# A two-helix minibinder against an ArpU family regulator

The target was a phage transcriptional regulator of the ArpU family from Pediococcus, and the sequence used may represent one domain of it. The site was largely helical, a run of aliphatic and aromatic side chains interspersed with polar ones, with a lysine and a tyrosine contributed by loops.

Target sequence: MDVMTLPKLNEKATGNQVKDFFRREYPRIARLAGKNPTELKSTNIDDMPRAPQYGNHVEDNVIEFSNNQLEYLRVVNAIKGCSMISQQIILYDLIQGYNVGWVSAALKYSPQRYNDLKKYAMNEFADTYEYWSGEDLHVYF

The starting binder, 67 residues long: QSMREILLNVADWFIEQAENLLGFARIAAERAANGIDPDQNRRNVRSFKRLARQYLQQARDFREEAQ

Here is the predicted structure of the unmutated complex.
């Protein structure tokens, strides 16, 4: 029977991999894009391209967004592509680490409903992140 | 969709998230004023406002990058 050979999505394990992505990979992606809140991005005098050996051409600048910025934008666009509830769970719970009780109350959901919505949000992010980045966070049985 | 449009749309999205957080700060402030977990809700107000300012700064940064 053909159904028996199809890969089956493991939604719980997929959710755990998305949690690990936001715990371990996202902070580095954000930091490399200059979004770490603990440091101001500074142009110190030695790094500023003045007699600019460092390719500060106007037209080149339009096309020279860094790969680091692109990786960060892929994550943001993947979040934007989720439902509104999923976006809020990702931002407040997975990225900011606010207390689950706070987040569920702020979104006006019971704890059990919130847990279901969080599992859905993580799986939705795996879908949108694959679309935007090509990276596959899904886990199969 | 051009990179400039992507950056401006992301900036607008961060502004929306900041507005949502300021709404939550108002709710927490009302709860504190009504004596509902007042110390925790005063902390919540500060946390929501801080995150909203961070999102507004990200929006400004993306707008500058779109220039």
């Amino acid at each position: 029977m053909d159904v028996m050979t199809l890969p089956k999505l493991n939604e719980k394990a997929t959710g755990n991999q998305v949690k690990d992505f936001f715990r371990r990979e996202y902070p580095r992606i954000a930091r490399l894009a200059g979004k770490n809140p603990t440091e101001l991005k500074s142009t110190n005098i030695d790094d500023m391209p003045r007699a600019p050996q460092y390719g500060n051409h106007v037209e080149d600048n339009v096309i020279e967004f860094s790969n680091n910025q692109l990786e960060y934008l892929r994550v943001v666009n993947a979040i934007k592509g989720c439902s509104m509830i999923s976006q809020q769970i990702i931002l407040y719970d997975l990225i900011q680490g606010y207390n689950v009780g706070w987040v569920s109350a702020a979104l006006k959901y019971s704890p059990q409903r919130y847990n279901d919505l969080k599992k859905y949000a993580m799986n939705e992010f795996a879908d949108t992140y694959e679309y935007w980045s090509g990276e596959d966070l899904h886990v199969y049985f | 969709q051009s990179m400039r449009e992507i950056l401006l749309n992301v900036a607008d999205w961060f502004i929306e998230q900041a507005e949502n957080l300021l709404g939550f700060a108002r709710i927490a402030a009302e709860r504190a004023a009504n004596g509902i977990d007042p110390d925790q809700n005063r902390r919540n107000v500060r946390s929501f406002k801080r995150l909203a300012r961070q999102y507004l700064q990200q929006a400004r940064d993306f707008r500058e990058e779109a220039q």

All structures and effects described here were predicted by computer, and none was checked in the laboratory. Each variant was made from the working design, meaning the best one up to that point, and compared with it. Residues belong to the binder unless marked as the target's.

## The central aromatics and their flanks

The first variant was S47->M + E65->S, both in helix 2. S47 had hydrogen-bonded to target Y98, and E65 to target Q69. Computed binding went down sharply. The binder shifted, leaving M47 only grazing target Y98 and S65 against target F65. Losing hydrogen bonds at two distant points may have loosened the helix, though neither mutation was tested alone.

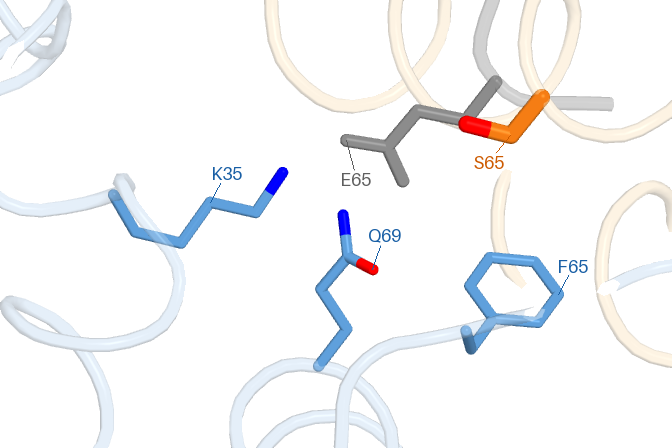
E65->S is shown with the old side chain in gray, the new one in orange, and target K35, F65 and Q69 in blue. Only one of the repeated predictions is pictured each time, with dashes for its possible hydrogen bonds; the discussion ignores those that don't recur across predictions.

N20->L + F62->Q altered both helices. N20 had brushed target Q88 and Y92, while F62 had rested against target K35, Y72 and L73. The variant underperformed badly in silico and could not be placed reliably on the target. Putting a polar amide where an aromatic ring had covered hydrophobic surface was a plausible cause, but L20 may have contributed.

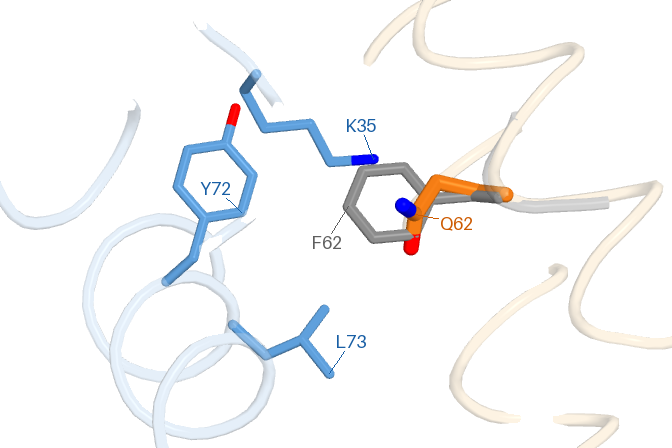
F62->Q is overlaid on the earlier pose, beside target K35, Y72 and L73.

W13->F shrank a helix 1 ring that had lain against target V76, I79, K80 and L91 and hydrogen-bonded to target Q87. It was predicted to impair binding severely. F13 kept the packing partners but lost the hydrogen bond. New contacts, from E16 to target M84 and from Q17 to target Q87 and Y92, did not compensate. The site probably favored both the breadth of tryptophan and its ring NH, a donor that phenylalanine lacks.

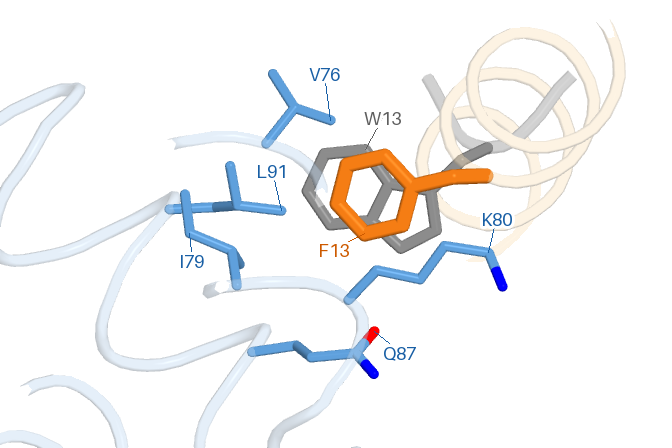
W13->F is shown among target V76, I79, K80, Q87 and L91.

W13->S + F24->I changed the same tryptophan along with a ring that had contacted target Y92, A106 and L107. The pair came out far behind in the prediction, with no dependable binding geometry. Since even phenylalanine had been a poor substitute for W13, the tiny serine could have sufficed to explain this, leaving the effect of I24 unknown.

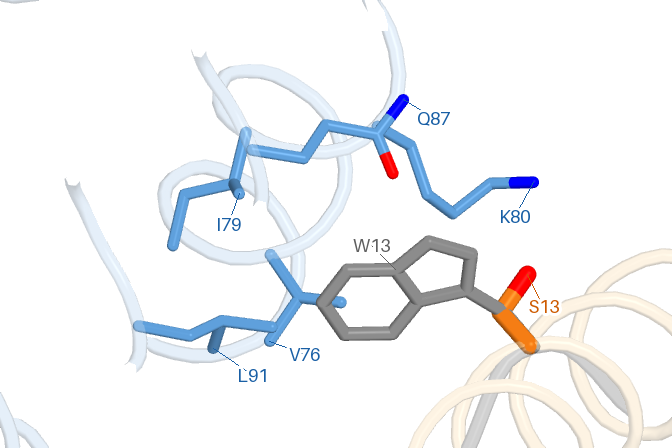
W13->S is overlaid on the earlier pose, among target V76, I79, K80, Q87 and L91.

In M3->Y + Y55->R, the methionine had leaned on target F65, and the tyrosine had made only glancing contact with target L91 and Q96. Computed binding dropped steeply, and the binder's position became uncertain. A rigid ring at position 3 or a charge near target L91 could each have been disruptive.

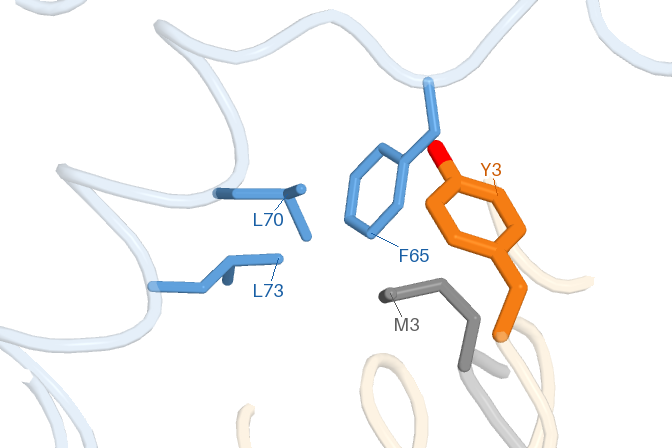
M3->Y is shown near target F65, L70 and L73.

## Helix 2 opposite target K35 and Y72

Q58->E replaced an amide that had hydrogen-bonded to target Y72 with a carboxylate of nearly the same shape. This variant outperformed the starting binder in silico and became the working design. E58 kept the hydrogen bond and added packing and a salt bridge with target K35, while E65 settled against target F65. The likely advantage was pairing with a positive charge without giving up an existing interaction.

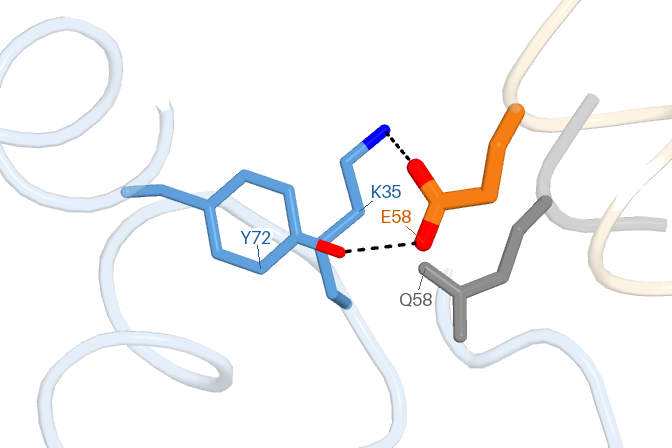
Q58->E is shown with target K35 and Y72.

E58->P then exchanged this partner of target K35 and Y72 for proline. The mutation was predicted to diminish binding greatly, and no trustworthy pose emerged. Proline lacks both the charge and the backbone NH used in helical hydrogen bonding, so it probably distorted helix 2 as well as removing contacts.

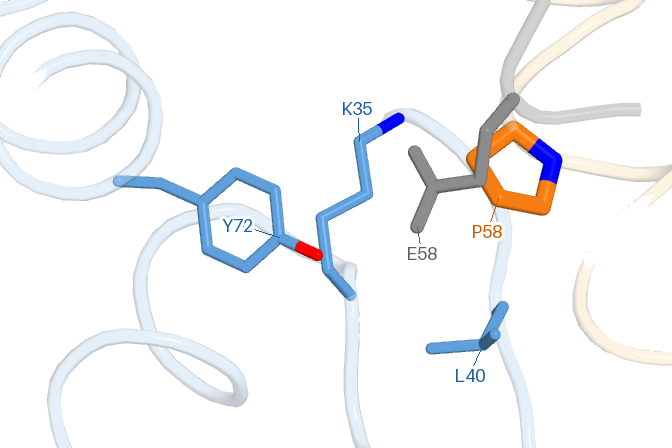
E58->P is shown near target K35, L40 and Y72.

N44->Q + E65->A involved an asparagine at the fringe of target W102 and the glutamate lying against target F65. Computed binding went up, and both mutations were carried forward. Q44 only skimmed target Y98, and A65 still met target F65, so the contacts explained little. Both new residues generally suit helices, which may have steadied helix 2.

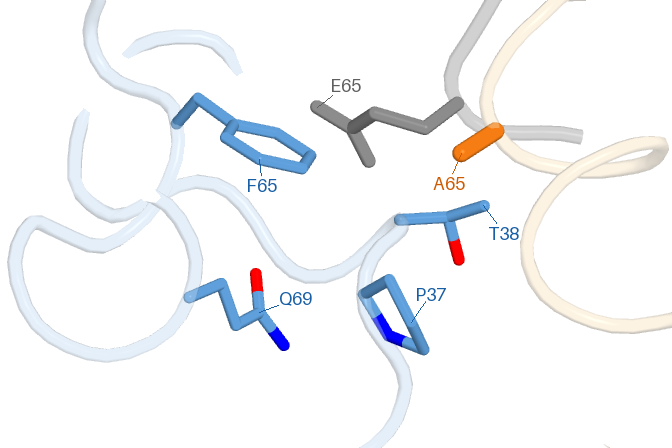
E65->A is shown with target P37, T38, F65 and Q69.

N20->S + E58->S shortened two side chains. N20 had lightly touched target Q88 and Y92, and in this working design E58 had packed against and hydrogen-bonded to target Y72. The variant fell far behind in the prediction. S20 was left with faint contact to target Y92, and S58 with faint contact to target K35. Serine was probably too short to do the glutamate's job, although the two effects could not be separated.

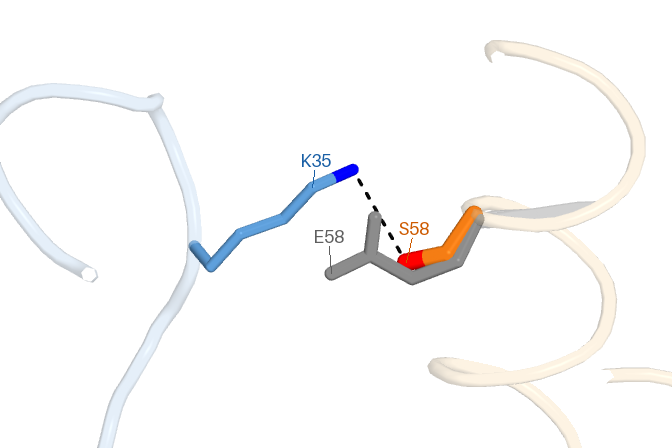
E58->S is shown near target K35, with the old binder overlaid on the new pose.

## The rim along helix 1

N20->Y put a large ring in place of the asparagine bordering target Q88 and Y92. Computed binding was essentially unchanged, and N20 stayed. Y20 reached target M84, but a contact at this rim apparently added little.

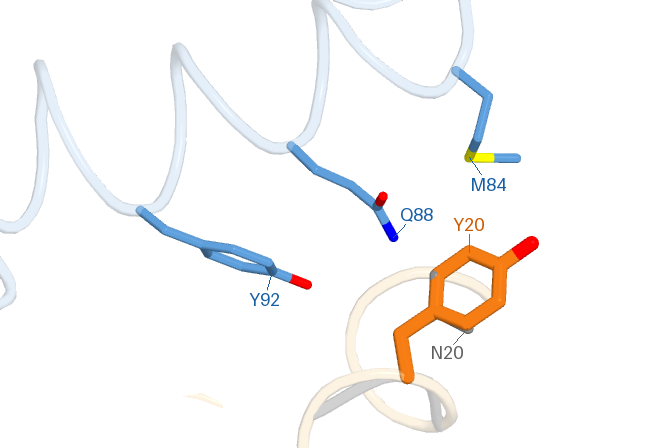
N20->Y is shown with target M84, Q88 and Y92, the old binder overlaid on the new pose.

N20->F offered the same lightly engaged position a ring without the hydroxyl. It came out about level in the prediction and was not kept. F20 also met target M84, while A28 and N41 gained contacts with target W102. Together, the two rings suggested that extra contacts need not mean better predicted binding.

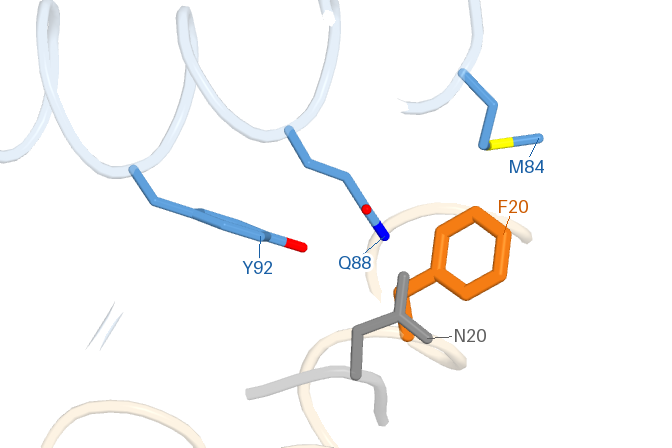
N20->F is shown with target M84, Q88 and Y92.

In I6->M + A65->S, the isoleucine had grazed target L73 and N77, and the alanine had sat against target F65. The pair underperformed by a wide margin in silico. M6 remained just as peripheral, S65 had no lasting contact, and E58 lost its packing against target Y72, although Q44 gained some against target W102. Both variants containing S65 had thus fared poorly, perhaps because serine favors helices less, but each carried another mutation.

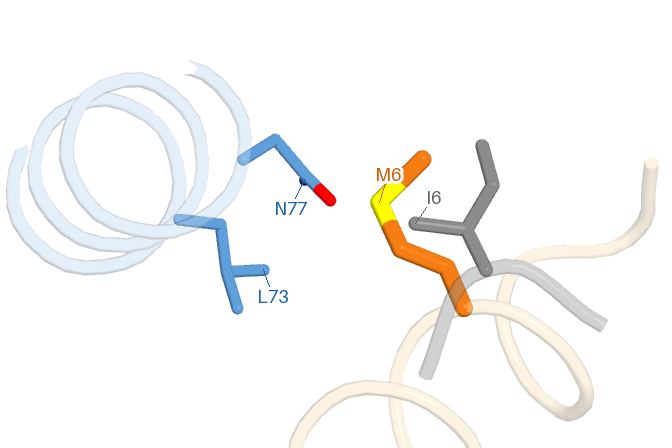
I6->M is shown beside target L73 and N77.

## Around target L73, V76 and L91

Q17->A + E64->V trimmed a glutamine that had rested on target L91 and replaced a glutamate with no consistent target partner. Computed binding went far down, and no reliable pose was found. Alanine may have left a gap one helical turn from W13, or valine may have weakened helix 2.

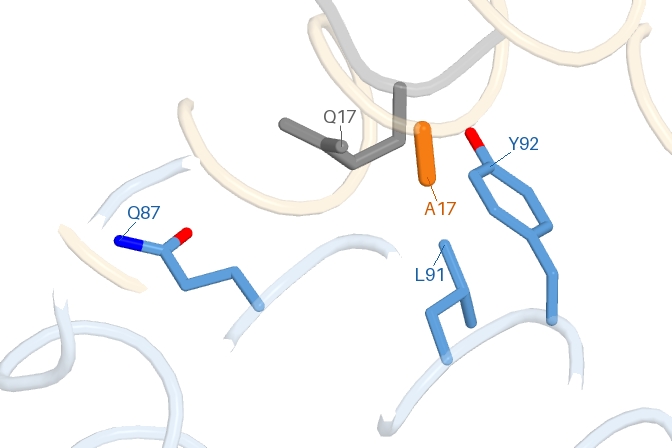
Q17->A is shown with target Q87, L91 and Y92.

Y55->S removed a ring that had only just reached target L91 and Q96. It was predicted to impair binding heavily, leaving the binder without a well-defined placement. Such light contacts did not explain the loss. Y55 may instead have braced the two helices, which would also fit the earlier variant containing R55.

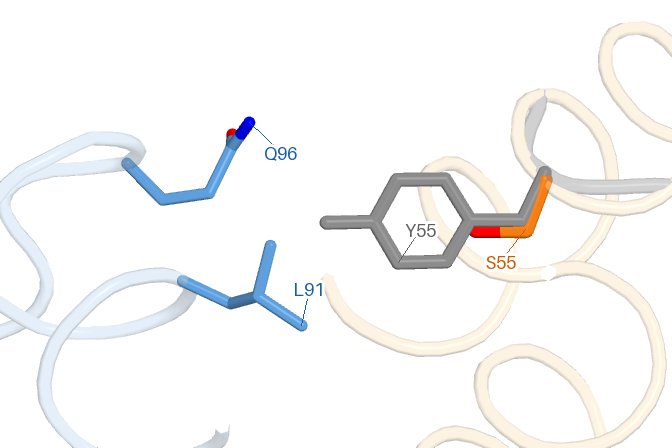
Y55->S is overlaid on the earlier pose, near target L91 and Q96.

F14->T put a small, polar, beta-branched residue where a ring had pressed against target V76. The variant came out far behind in the prediction, and its docking was uncertain. Threonine probably left hydrophobic space unfilled next to W13, and it is also less suited to a helix.

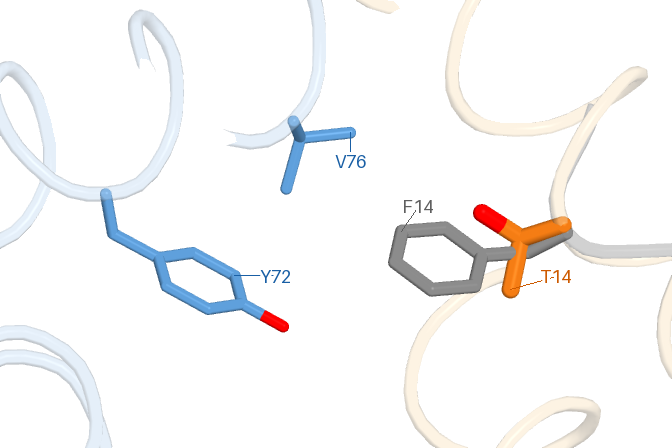
F14->T is overlaid on the earlier pose, beside target Y72 and V76.

I6->P changed the residue skirting target L73 and N77, early in helix 1. Computed binding went down markedly. P6 made no persistent contact, and neighboring L7 lost its hold on target L73. Proline likely disturbed the helix, spreading the damage beyond its own position.

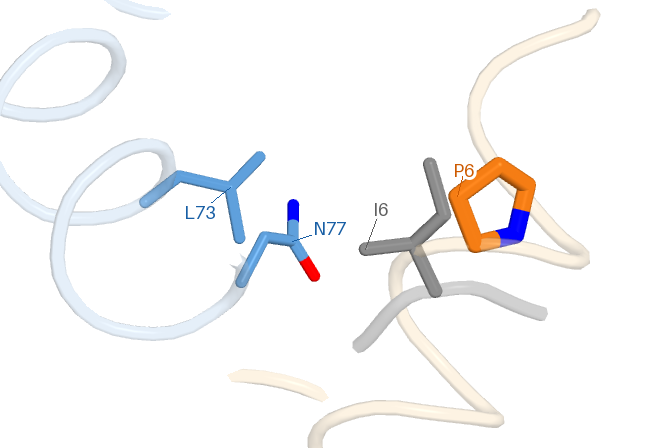
I6->P is shown beside target L73 and N77.

## The two ends of the helical pair

N41->D + E64->V changed two helix 2 residues, neither in regular contact with the target. Predicted binding held about steady, and the working design was retained. Neither new residue engaged the target, though Q44 came against target W102. Because V64 was tolerated here, Q17->A became the likelier cause of the earlier loss with Q17->A + E64->V.

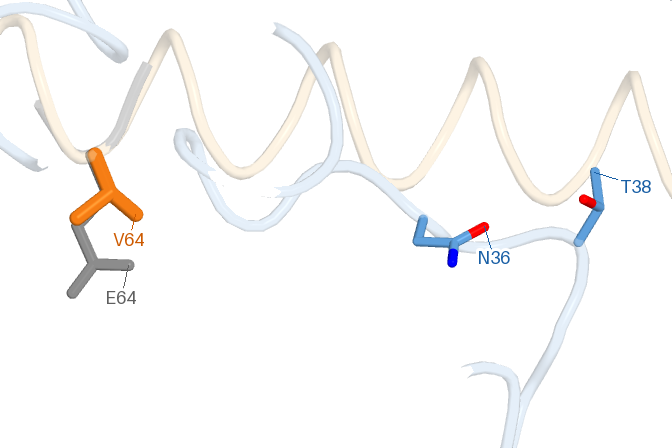
E64->V is shown with target N36 and T38.

S47->Y + E64->H replaced the serine hydrogen-bonded to target Y98, along with the same unengaged glutamate. This variant underperformed in silico. Y47 traded the hydrogen bond for packing against target L40 and Y98, while H64 found no stable partner. Q17 gained a hydrogen bond to target Q88, but F24 lost contact with target A106. As with M47, bulk may have suited this spot less than a small hydroxyl, though neither substitution was isolated.

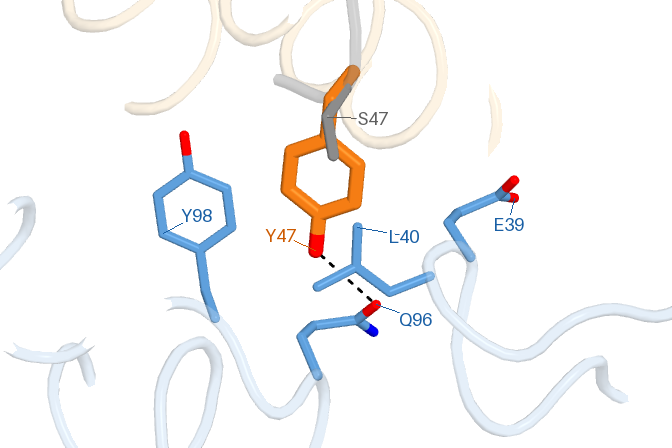
S47->Y is shown with target E39, L40, Q96 and Y98.

R31->W exchanged a helix 1 arginine that had made no sustained contact with the target. The mutation was predicted to boost binding and was kept. W31 lay against target W102, A105 and A106. In addition, I27 and A28 packed against target W102, and N41 hydrogen-bonded to it. The broad indole probably extended the hydrophobic interface beyond F24, covering a patch poorly matched to a charged arginine.

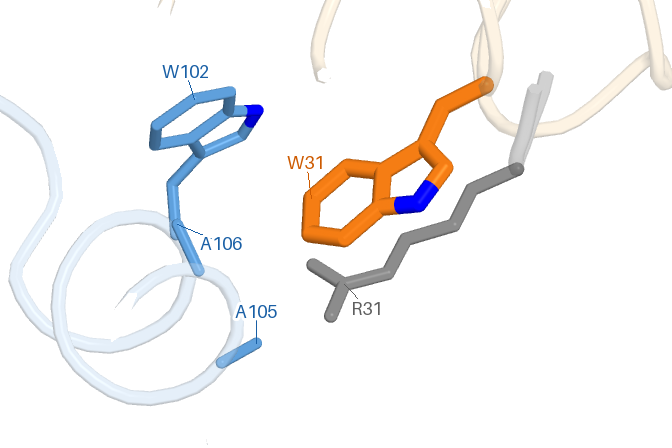
R31->W is shown with target W102, A105 and A106.

## The interface as a whole

The best design carried R31->W + N44->Q + Q58->E + E65->A and came out far ahead of the starting binder in the prediction, with a confidently modelled interface.

Final sequence: QSMREILLNVADWFIEQAENLLGFARIAAEWAANGIDPDQNRRQVRSFKRLARQYLQEARDFREAAQ

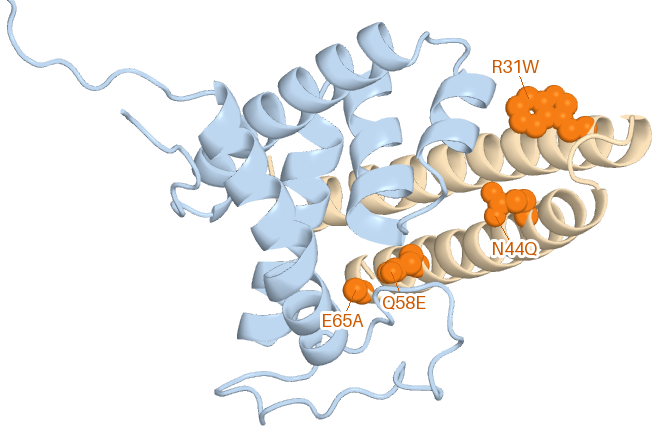
The final complex is shown with the target in pale blue, the binder in pale orange, and side chains that differ from the start as orange spheres.

The predictions favored a long hydrophobic face on helix 1. Its best-supported features were tryptophan at 13, packing around target V76 and L91 and hydrogen-bonding to target Q87, phenylalanine at 14, and tryptophan at 31 over target W102. Q17 probably mattered too, while F24 and, on helix 2, F62 were well packed but never changed alone.

Helix 2 did best in the models with glutamate at 58, facing target K35 and Y72, and with tyrosine retained at 55. More tentatively, the predictions preferred a small hydrogen-bonding residue at 47 and helix-friendly ones at 44 and 65. Rings at 20 brought no clear gain, and position 64 tolerated valine. The predictions argued against prolines within the helices, against shrinking the central aromatics, and against assuming that a residue with little target contact is free to change.